# Side-chain choices for a minibinder against nickel superoxide dismutase

This site on nickel superoxide dismutase mixes two kinds of chemistry. Its mostly helical surface exposes leucine, isoleucine and valine side chains among glutamates, lysines and an arginine. A binder has to cover the nonpolar groups while leaving their charged neighbours either water or a suitable partner.

Target sequence: MLSRLFAPKVKVSAHCDLPCGVYDPAQARIEAESVKAIQEKMAANDDLHFQIRATVIKEQRAELAKHHLDVLWSDYFKPPHFESYPELHTLVNEAVKALSAAKASTDPATGQKALDYIAQIDKIFWETKKA

Starting minibinder, 71 residues: GDDDDAPFDPNSPKDRELKRRLVAAIRKLERMQAEQGGDPDKLADMIAGLKYLQDKSKTAAANAVRIVEKQ

Predicted complex (target, then binder):
């Protein structure tokens, strides 16, 4: 049961001292995949206890995914990256908004929308690692 | 659309109604637990879940309240 201890405040560091250099969009993808999987299970199982537990877990996983995206946005991506990929700010913002929508919905399409944005961010991330 | 993490606003009629419904849902589950009207471990887990959501997400809390109210 993950608490709000992992909910990020705005991270404004222009320099990543520690733990700089350990970034992977897979962290956000895995949590968003869990959100979608939970949505699918909630649609198939009407048990009261399951529905309440799934709601709690879905909220937690969506917040972790948002945290991992915020870390990439605030710490990994630098001004040259945003210049080379002008869509990047929008992609991160849209992925975070899609995760917020997935908290409110059991429709797996909302979880998939978040995964689609994360996949685009992932592609950009690996292109920046090769440069 | 990201007021999901905002705290309950006591000056918002909508938030006060959600808080009232949340308290009522918790009390319903507590009565079921006291009357042995279900699996006690599952009831305790559901009560803990509602209390957790109370502090985390108004949208998730509202969804969970609706689930309990349908019982």
């Amino acid at each position: 049961m993950l608490s709000r201890l992992f909910a990020p405040k705005v991270k404004v560091s222009a320099h990543c001292d520690l733990p700089c250099g350990v970034y992977d969009p897979a962290q956000a993808r895995i949590e968003a995949e869990s959100v979608k999987a939970i949505q699918e299970k909630m649609a198939a199982n009407d048990d009261l206890h399951f529905q309440i537990r799934a709601t709690v877990i879905k909220e937690q996983r969506a917040e972790l995914a948002k945290h991992h995206l915020d870390v990439l946005w605030s710490d990994y991506f630098k001004p040259p990256h945003f210049e080379s990929y002008p869509e990047l700010h929008t992609l991160v913002n849209e992925a975070v908004k899609a995760l917020s929508a997935a908290k409110a919905s059991t429709d797996p399409a909302t979880g998939q929308k978040a995964l689609d944005y994360i996949a685009q961010i992932d592609k950009i991330f690996w292109e920046t690692k090769k440069a | 659309g990201d007021d999901d993490d905002a705290p309950f606003d006591p000056n918002s009629p909508k938030d006060r109604e959600l808080k009232r419904r949340l308290v009522a849902a918790i009390r319903k589950l507590e009565r079921m637990q006291a009357e042995q009207g279900g699996d006690p471990d599952k009831l305790a887990d559901m009560i803990a879940g509602l209390k957790y959501l109370q502090d985390k997400s108004k949208t998730a809390a509202a969804n969970a309240v609706r689930i309990v109210e349908k019982q």

None of these binders has been made or assayed, so the structures and the effects on binding are all predictions. Each variant is built on the current lead, the best design up to that point, and compared with it.

1. Threonine 59 to serine, in the binder's third helix, leaves predicted affinity about where it was. Threonine rests against target Ala104, whereas serine, a methyl group smaller, only grazes target Ser100, Lys103 and Ala104. The methyl seems to add little here, and the starting design remains the current lead.

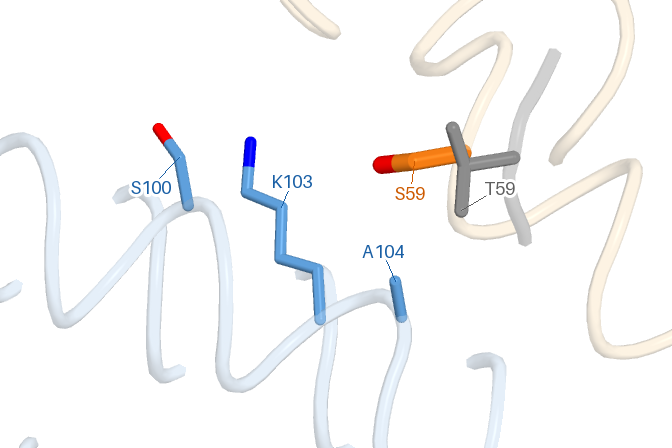
Binder threonine 59 to serine beside target Ser100, Lys103 and Ala104, with the old side chain in gray, the new one in orange and target residues in blue. Only one of the repeated predictions is pictured each time, with dashes for its possible hydrogen bonds; the text follows the consensus of the predictions, so the two can differ.

2. Alanine 60 to histidine, also in the third helix, is predicted to impair binding. Alanine lies just within reach of target Thr55 and Glu59, while histidine presses against target Glu59 and Lys103. Elsewhere, binder Asp4 meets target Ser100, and binder Leu50 gains a contact with target Ile52 as binder Ile67 loses one. The bulky ring may shift how the helices sit, and alanine is kept.

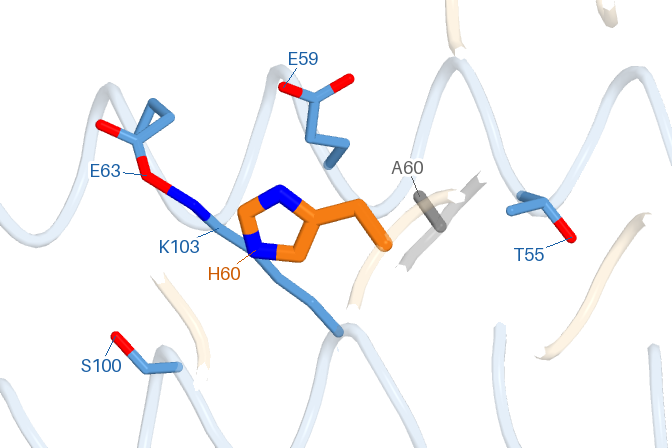
Binder alanine 60 to histidine, with target Thr55, Glu59 and Lys103 among the residues shown.

3. Isoleucine 67 to threonine, late in the third helix, makes no clear difference to the prediction. Isoleucine lies against target Gln51 and Ile52; threonine keeps Gln51 and exchanges Ile52 for Leu48. One nonpolar contact may be standing in for another. The current lead retains isoleucine.

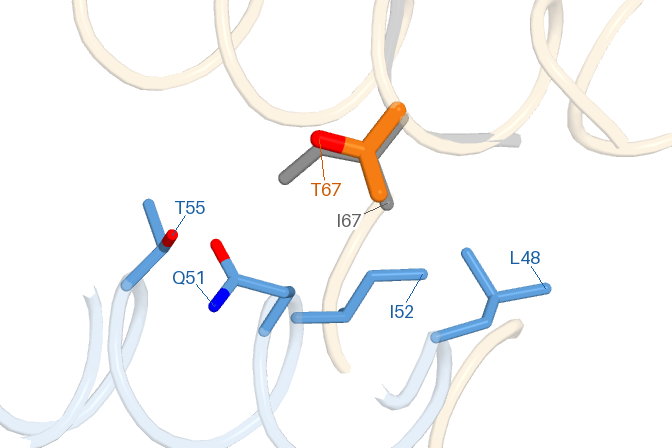
Binder isoleucine 67 to threonine among target Leu48, Gln51, Ile52 and Thr55.

4. Valine 68 to isoleucine, at the next position, comes out ahead in the prediction. Both side chains contact target Ile52, so the partner is unchanged. Isoleucine is one carbon larger and plausibly fills the space against this hydrophobic residue more completely. This variant becomes the current lead.

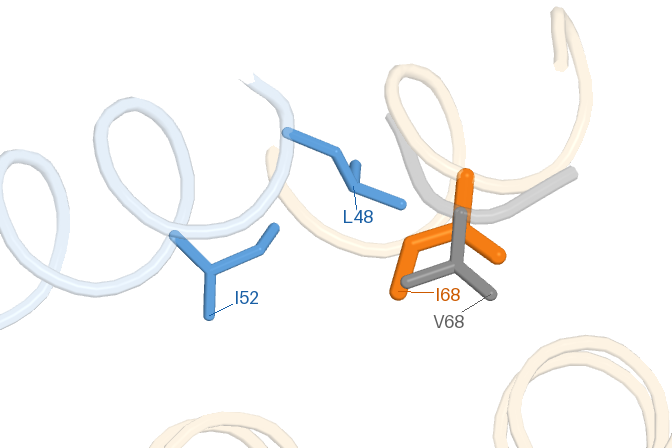
Binder valine 68 to isoleucine near target Leu48 and Ile52.

5. Threonine 59 to serine, now alongside Ile68, is predicted to improve binding. As before, a firm contact with target Ala104 gives way to glancing ones with Ser100, Lys103 and Ala104. This time, however, binder Ala60 settles against target Lys103 and binder Asn63 against target Ala104. The smaller residue may let its neighbours approach, which suggests that a mutation's value can depend on the surrounding sequence. Ser59 joins Ile68 in the current lead.

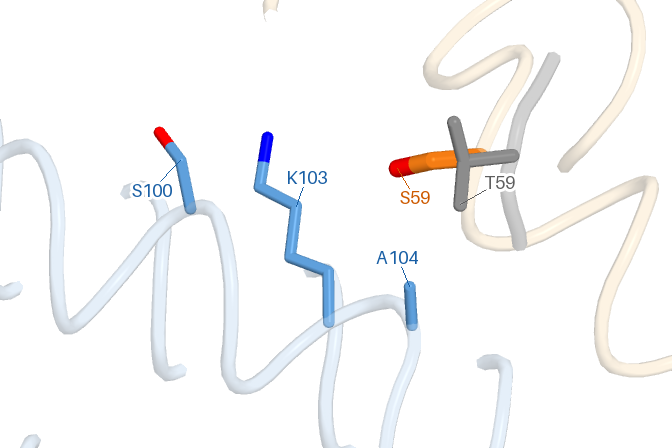
Binder threonine 59 to serine, shown with target Ser100, Lys103 and Ala104.

6. Lysine 42 to isoleucine, in the second helix, has a neutral predicted effect. Either residue leans on target His49. Salt bridges appear from binder Asp5 to target Lys66 and from binder Asp45 to target Arg53, yet bring no net benefit, perhaps because charge pairing must compete with solvation by water. Lysine stays.

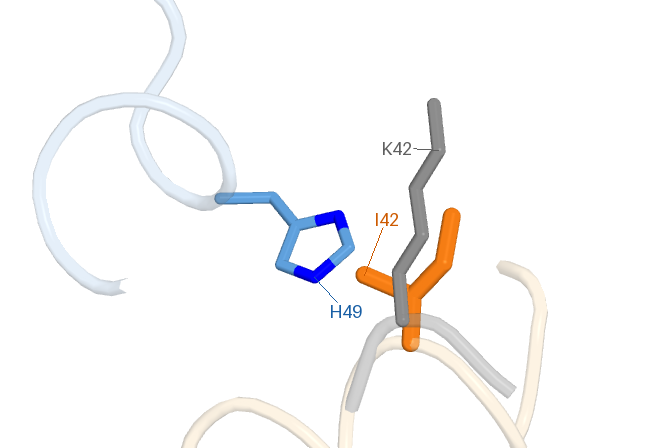
Binder lysine 42 to isoleucine next to target His49.

7. With arginine 66 to phenylalanine, in the third helix, predicted affinity holds steady. Arginine only brushes target Ala104, and phenylalanine finds no lasting partner. Binder Asp5 also ceases to sit near the similarly charged target Glu63, without evident gain. A hydrophobic ring presumably offers little unless it has a surface to cover, and the mutation is dropped.

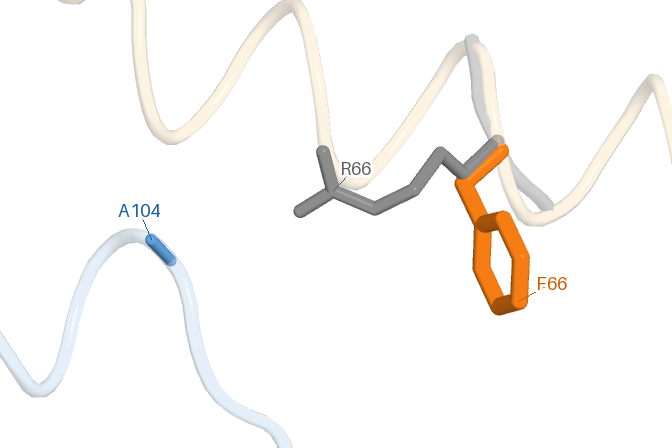
Binder arginine 66 to phenylalanine, shown with target Ala104.

8. Asparagine 63 to leucine, in the third helix, is expected to help. Asparagine contacts target Ala104, while leucine spans target Thr55, Ala104 and the loop residues Ser105 and Thr106. In addition, binder Arg66 hydrogen-bonds to the backbone of target Ala104, and binder Asp45 forms a salt bridge with target Arg53. The branched hydrocarbon probably suits the carbon atoms of these small residues, since even threonine offers a methyl group. Leu63 is carried forward with Ser59 and Ile68.

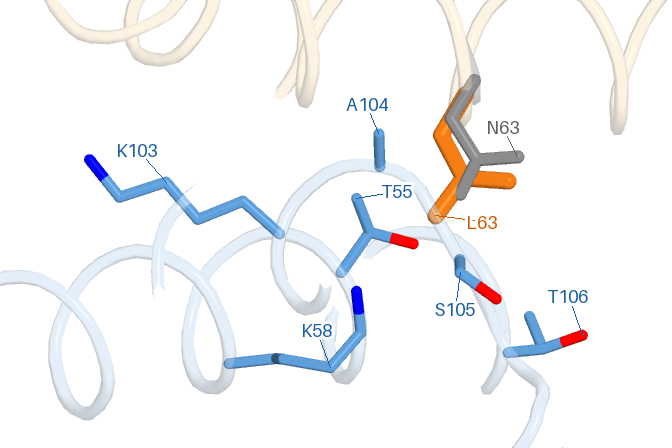
Binder asparagine 63 to leucine amid target residues including Thr55, Ala104, Ser105 and Thr106.

9. Lysine 42 to glutamate, a charge reversal in the second helix, comes out level in the prediction. Glutamate lies against target His49 as lysine does, although the salt bridge between binder Asp45 and target Arg53 is lost. The sign of the charge at position 42 appears to matter little, and the current lead stands.

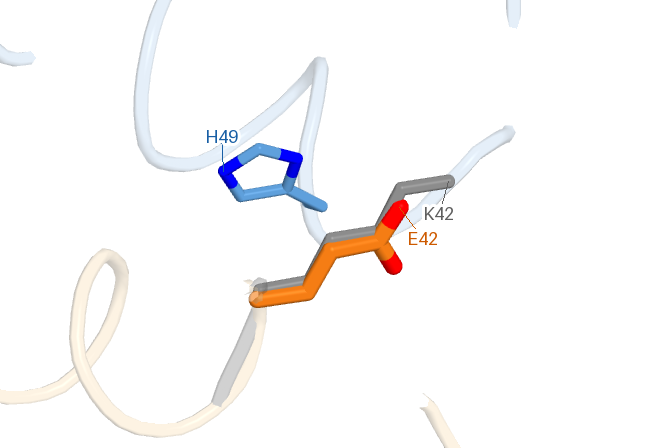
Binder lysine 42 to glutamate beside target His49, with the old binder superimposed on the new pose.

10. On mutating leucine 53 to lysine, in the second helix, predicted affinity falls sharply. Leucine nestles against target Thr55, Val56 and Glu59. Lysine still touches Thr55 and Val56, hydrogen-bonds to the Thr55 backbone and forms a salt bridge with Glu59, while binder Asp45 loses its bridge to target Arg53. A likely explanation is that stripping water from a charged amine costs more than the new bonds repay. Leucine is retained.

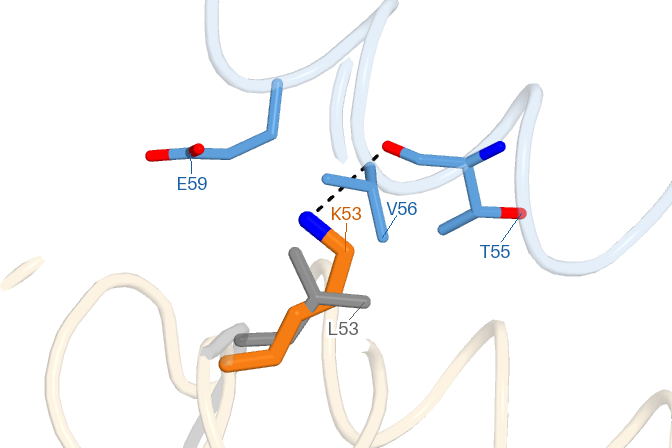
Binder leucine 53 to lysine against target Thr55, Val56 and Glu59.

11. Leucine 29 to lysine, in the first helix, is expected to hurt. Leucine scarcely reaches target Leu48, and lysine makes fuller contact with it. Binder Asp5 gains contacts with target Ser100 and Lys103, but binder Leu63 parts from target Thr55, and the salt bridges from binder Asp4 and Asp45 to target Lys103 and Arg53, respectively, disappear. Leucine may help position the binder's own helices, though these contacts cannot establish that. It stays in the current lead.

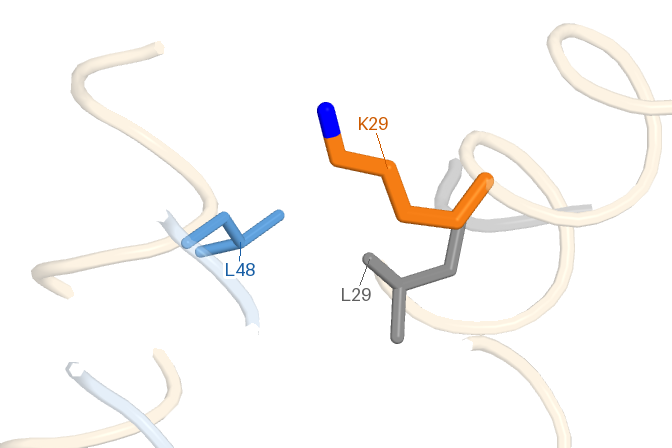
Binder leucine 29 to lysine near target Leu48.

12. Aspartate 2 to histidine, in the N-terminal loop, leaves predicted binding essentially unchanged. Aspartate makes a salt bridge with target Lys66 and a hydrogen bond with target Ser100; histidine instead rests on target Val96. A chain end is often mobile and may find several comparable arrangements. The mutation is not adopted.

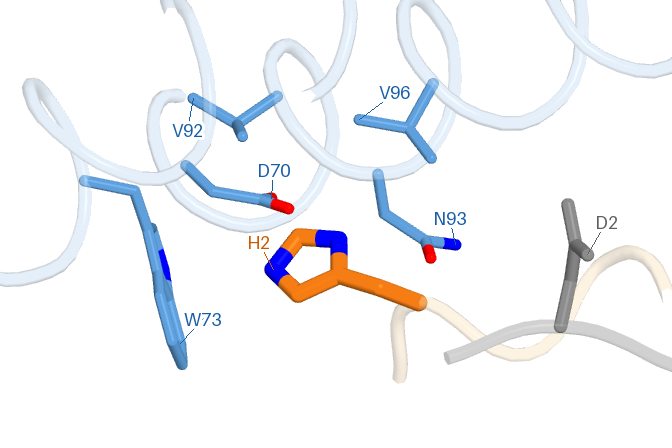
Binder aspartate 2 to histidine with target Asp70, Trp73, Val92, Asn93 and Val96, the old binder overlaid on the new pose.

13. Lysine 42 to isoleucine, now in the presence of Leu63, is expected neither to help nor to hurt. Both residues again contact target His49, although binder Asp45 no longer packs against that histidine. Position 42 looks tolerant in this background too, and lysine remains.

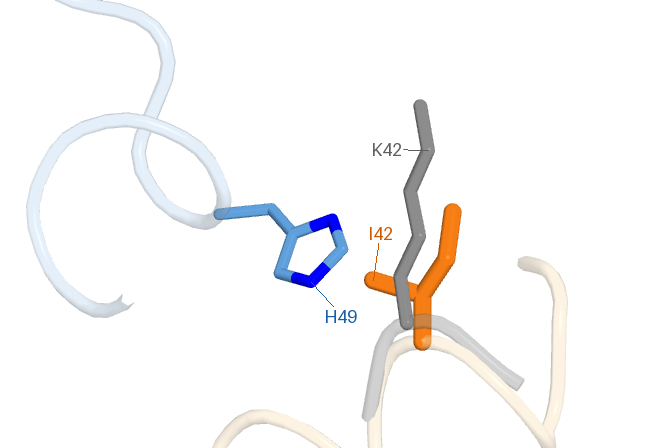
Binder lysine 42 to isoleucine, shown with target His49.

14. Leucine 53 to phenylalanine comes out far behind in the prediction. The ring meets the same target residues as leucine: Thr55, Val56 and Glu59. Next door, binder Tyr52 trades its hydrogen bond to Glu59 for simple packing. Binder Asp4 and Asp45 lose their salt bridges, while binder Asp5 picks up target Ser100 and Lys103. Hydrophobicity alone seems insufficient, as a broad, rigid ring may not fit where leucine does. The current lead is unchanged.

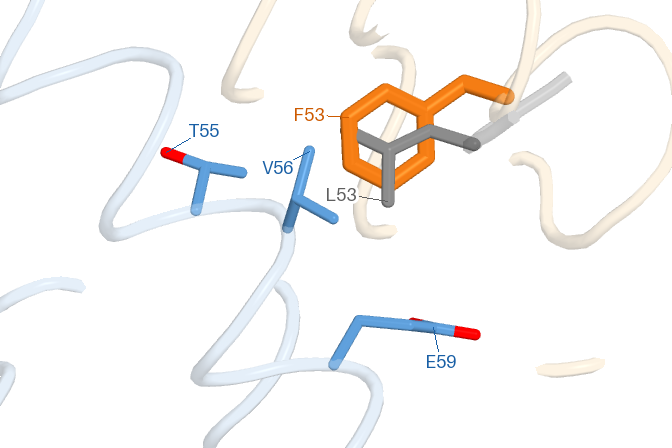
Binder leucine 53 to phenylalanine beside target Thr55, Val56 and Glu59.

15. Glutamine 71 to serine, at the C-terminus, has no appreciable predicted effect. Both residues touch target Leu48, so the longer amide side chain appears unnecessary for that contact. Glutamine is kept.

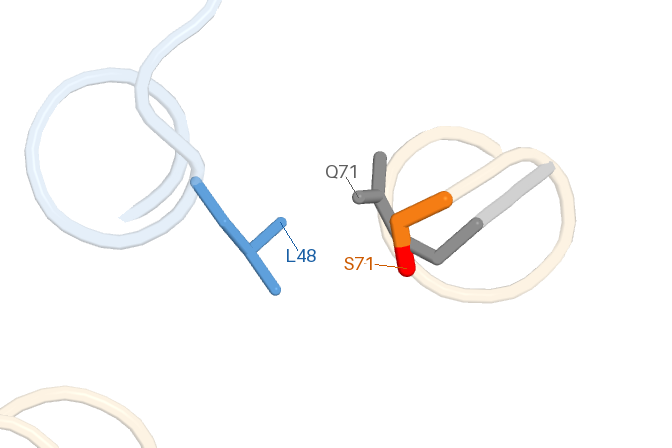
Binder glutamine 71 to serine next to target Leu48.

16. For leucine 53 to histidine, the predicted effect is negative. Histidine preserves the contacts with target Thr55, Val56 and Glu59 and adds hydrogen bonds to Thr55 and Glu59. Binder Asp5 also reaches target Lys103, and binder Ile68 target Leu48. Against this, binder Tyr52 loses its hydrogen bond to Glu59, binder Asp4 its bridge to Lys103, and binder Leu63 its contact with target Ser105. A flat, polar ring probably matches this surface less well than leucine, which stays.

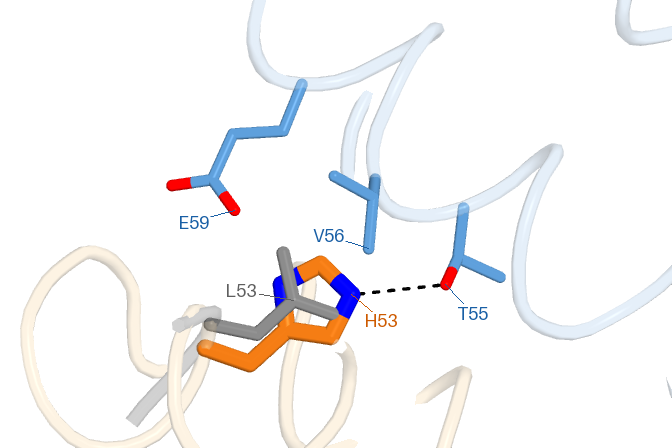
Binder leucine 53 to histidine among target Thr55, Val56 and Glu59.

The best design overall is variant 8, which combines threonine 59 to serine, asparagine 63 to leucine and valine 68 to isoleucine. It comes out far ahead of the starting design in the prediction, and its interface is modelled with confidence.

Final sequence: GDDDDAPFDPNSPKDRELKRRLVAAIRKLERMQAEQGGDPDKLADMIAGLKYLQDKSKSAAALAVRIIEKQ

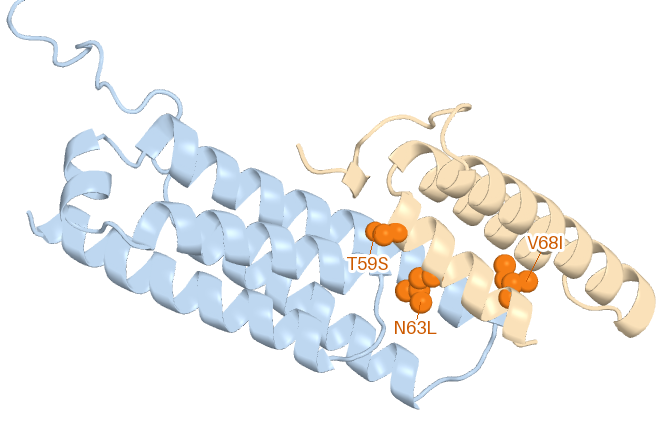
The final complex, with the target in pale blue, the binder in pale orange and the side chains that differ from the start as orange spheres.

For this target, the predictions favor branched aliphatic side chains at three binder positions: leucine at 53 against target Thr55, Val56 and Glu59; leucine at 63 against target Thr55 and Ala104 to Thr106; and isoleucine at 68 against target Ile52. They favor small residues early in the third helix, with alanine over histidine at 60 and, once Ile68 is present, serine over threonine at 59.

Binder Met46 also covers target Leu48, His49 and Ile52 in the model, while binder Asp45 bonds to target His49 and Arg53, and binder Tyr52 to target Glu59 and Gln60. No variant tests these three positions directly. Binder positions 2, 42, 66, 67 and 71 accept the replacements tried without predicted gain.

The predictions argue against lysine or the rings of phenylalanine and histidine at 53, histidine at 60, and lysine at 29. Each of these adds a contact somewhere and still lowers predicted affinity, so a new bond should be weighed against the fit of the surrounding interface.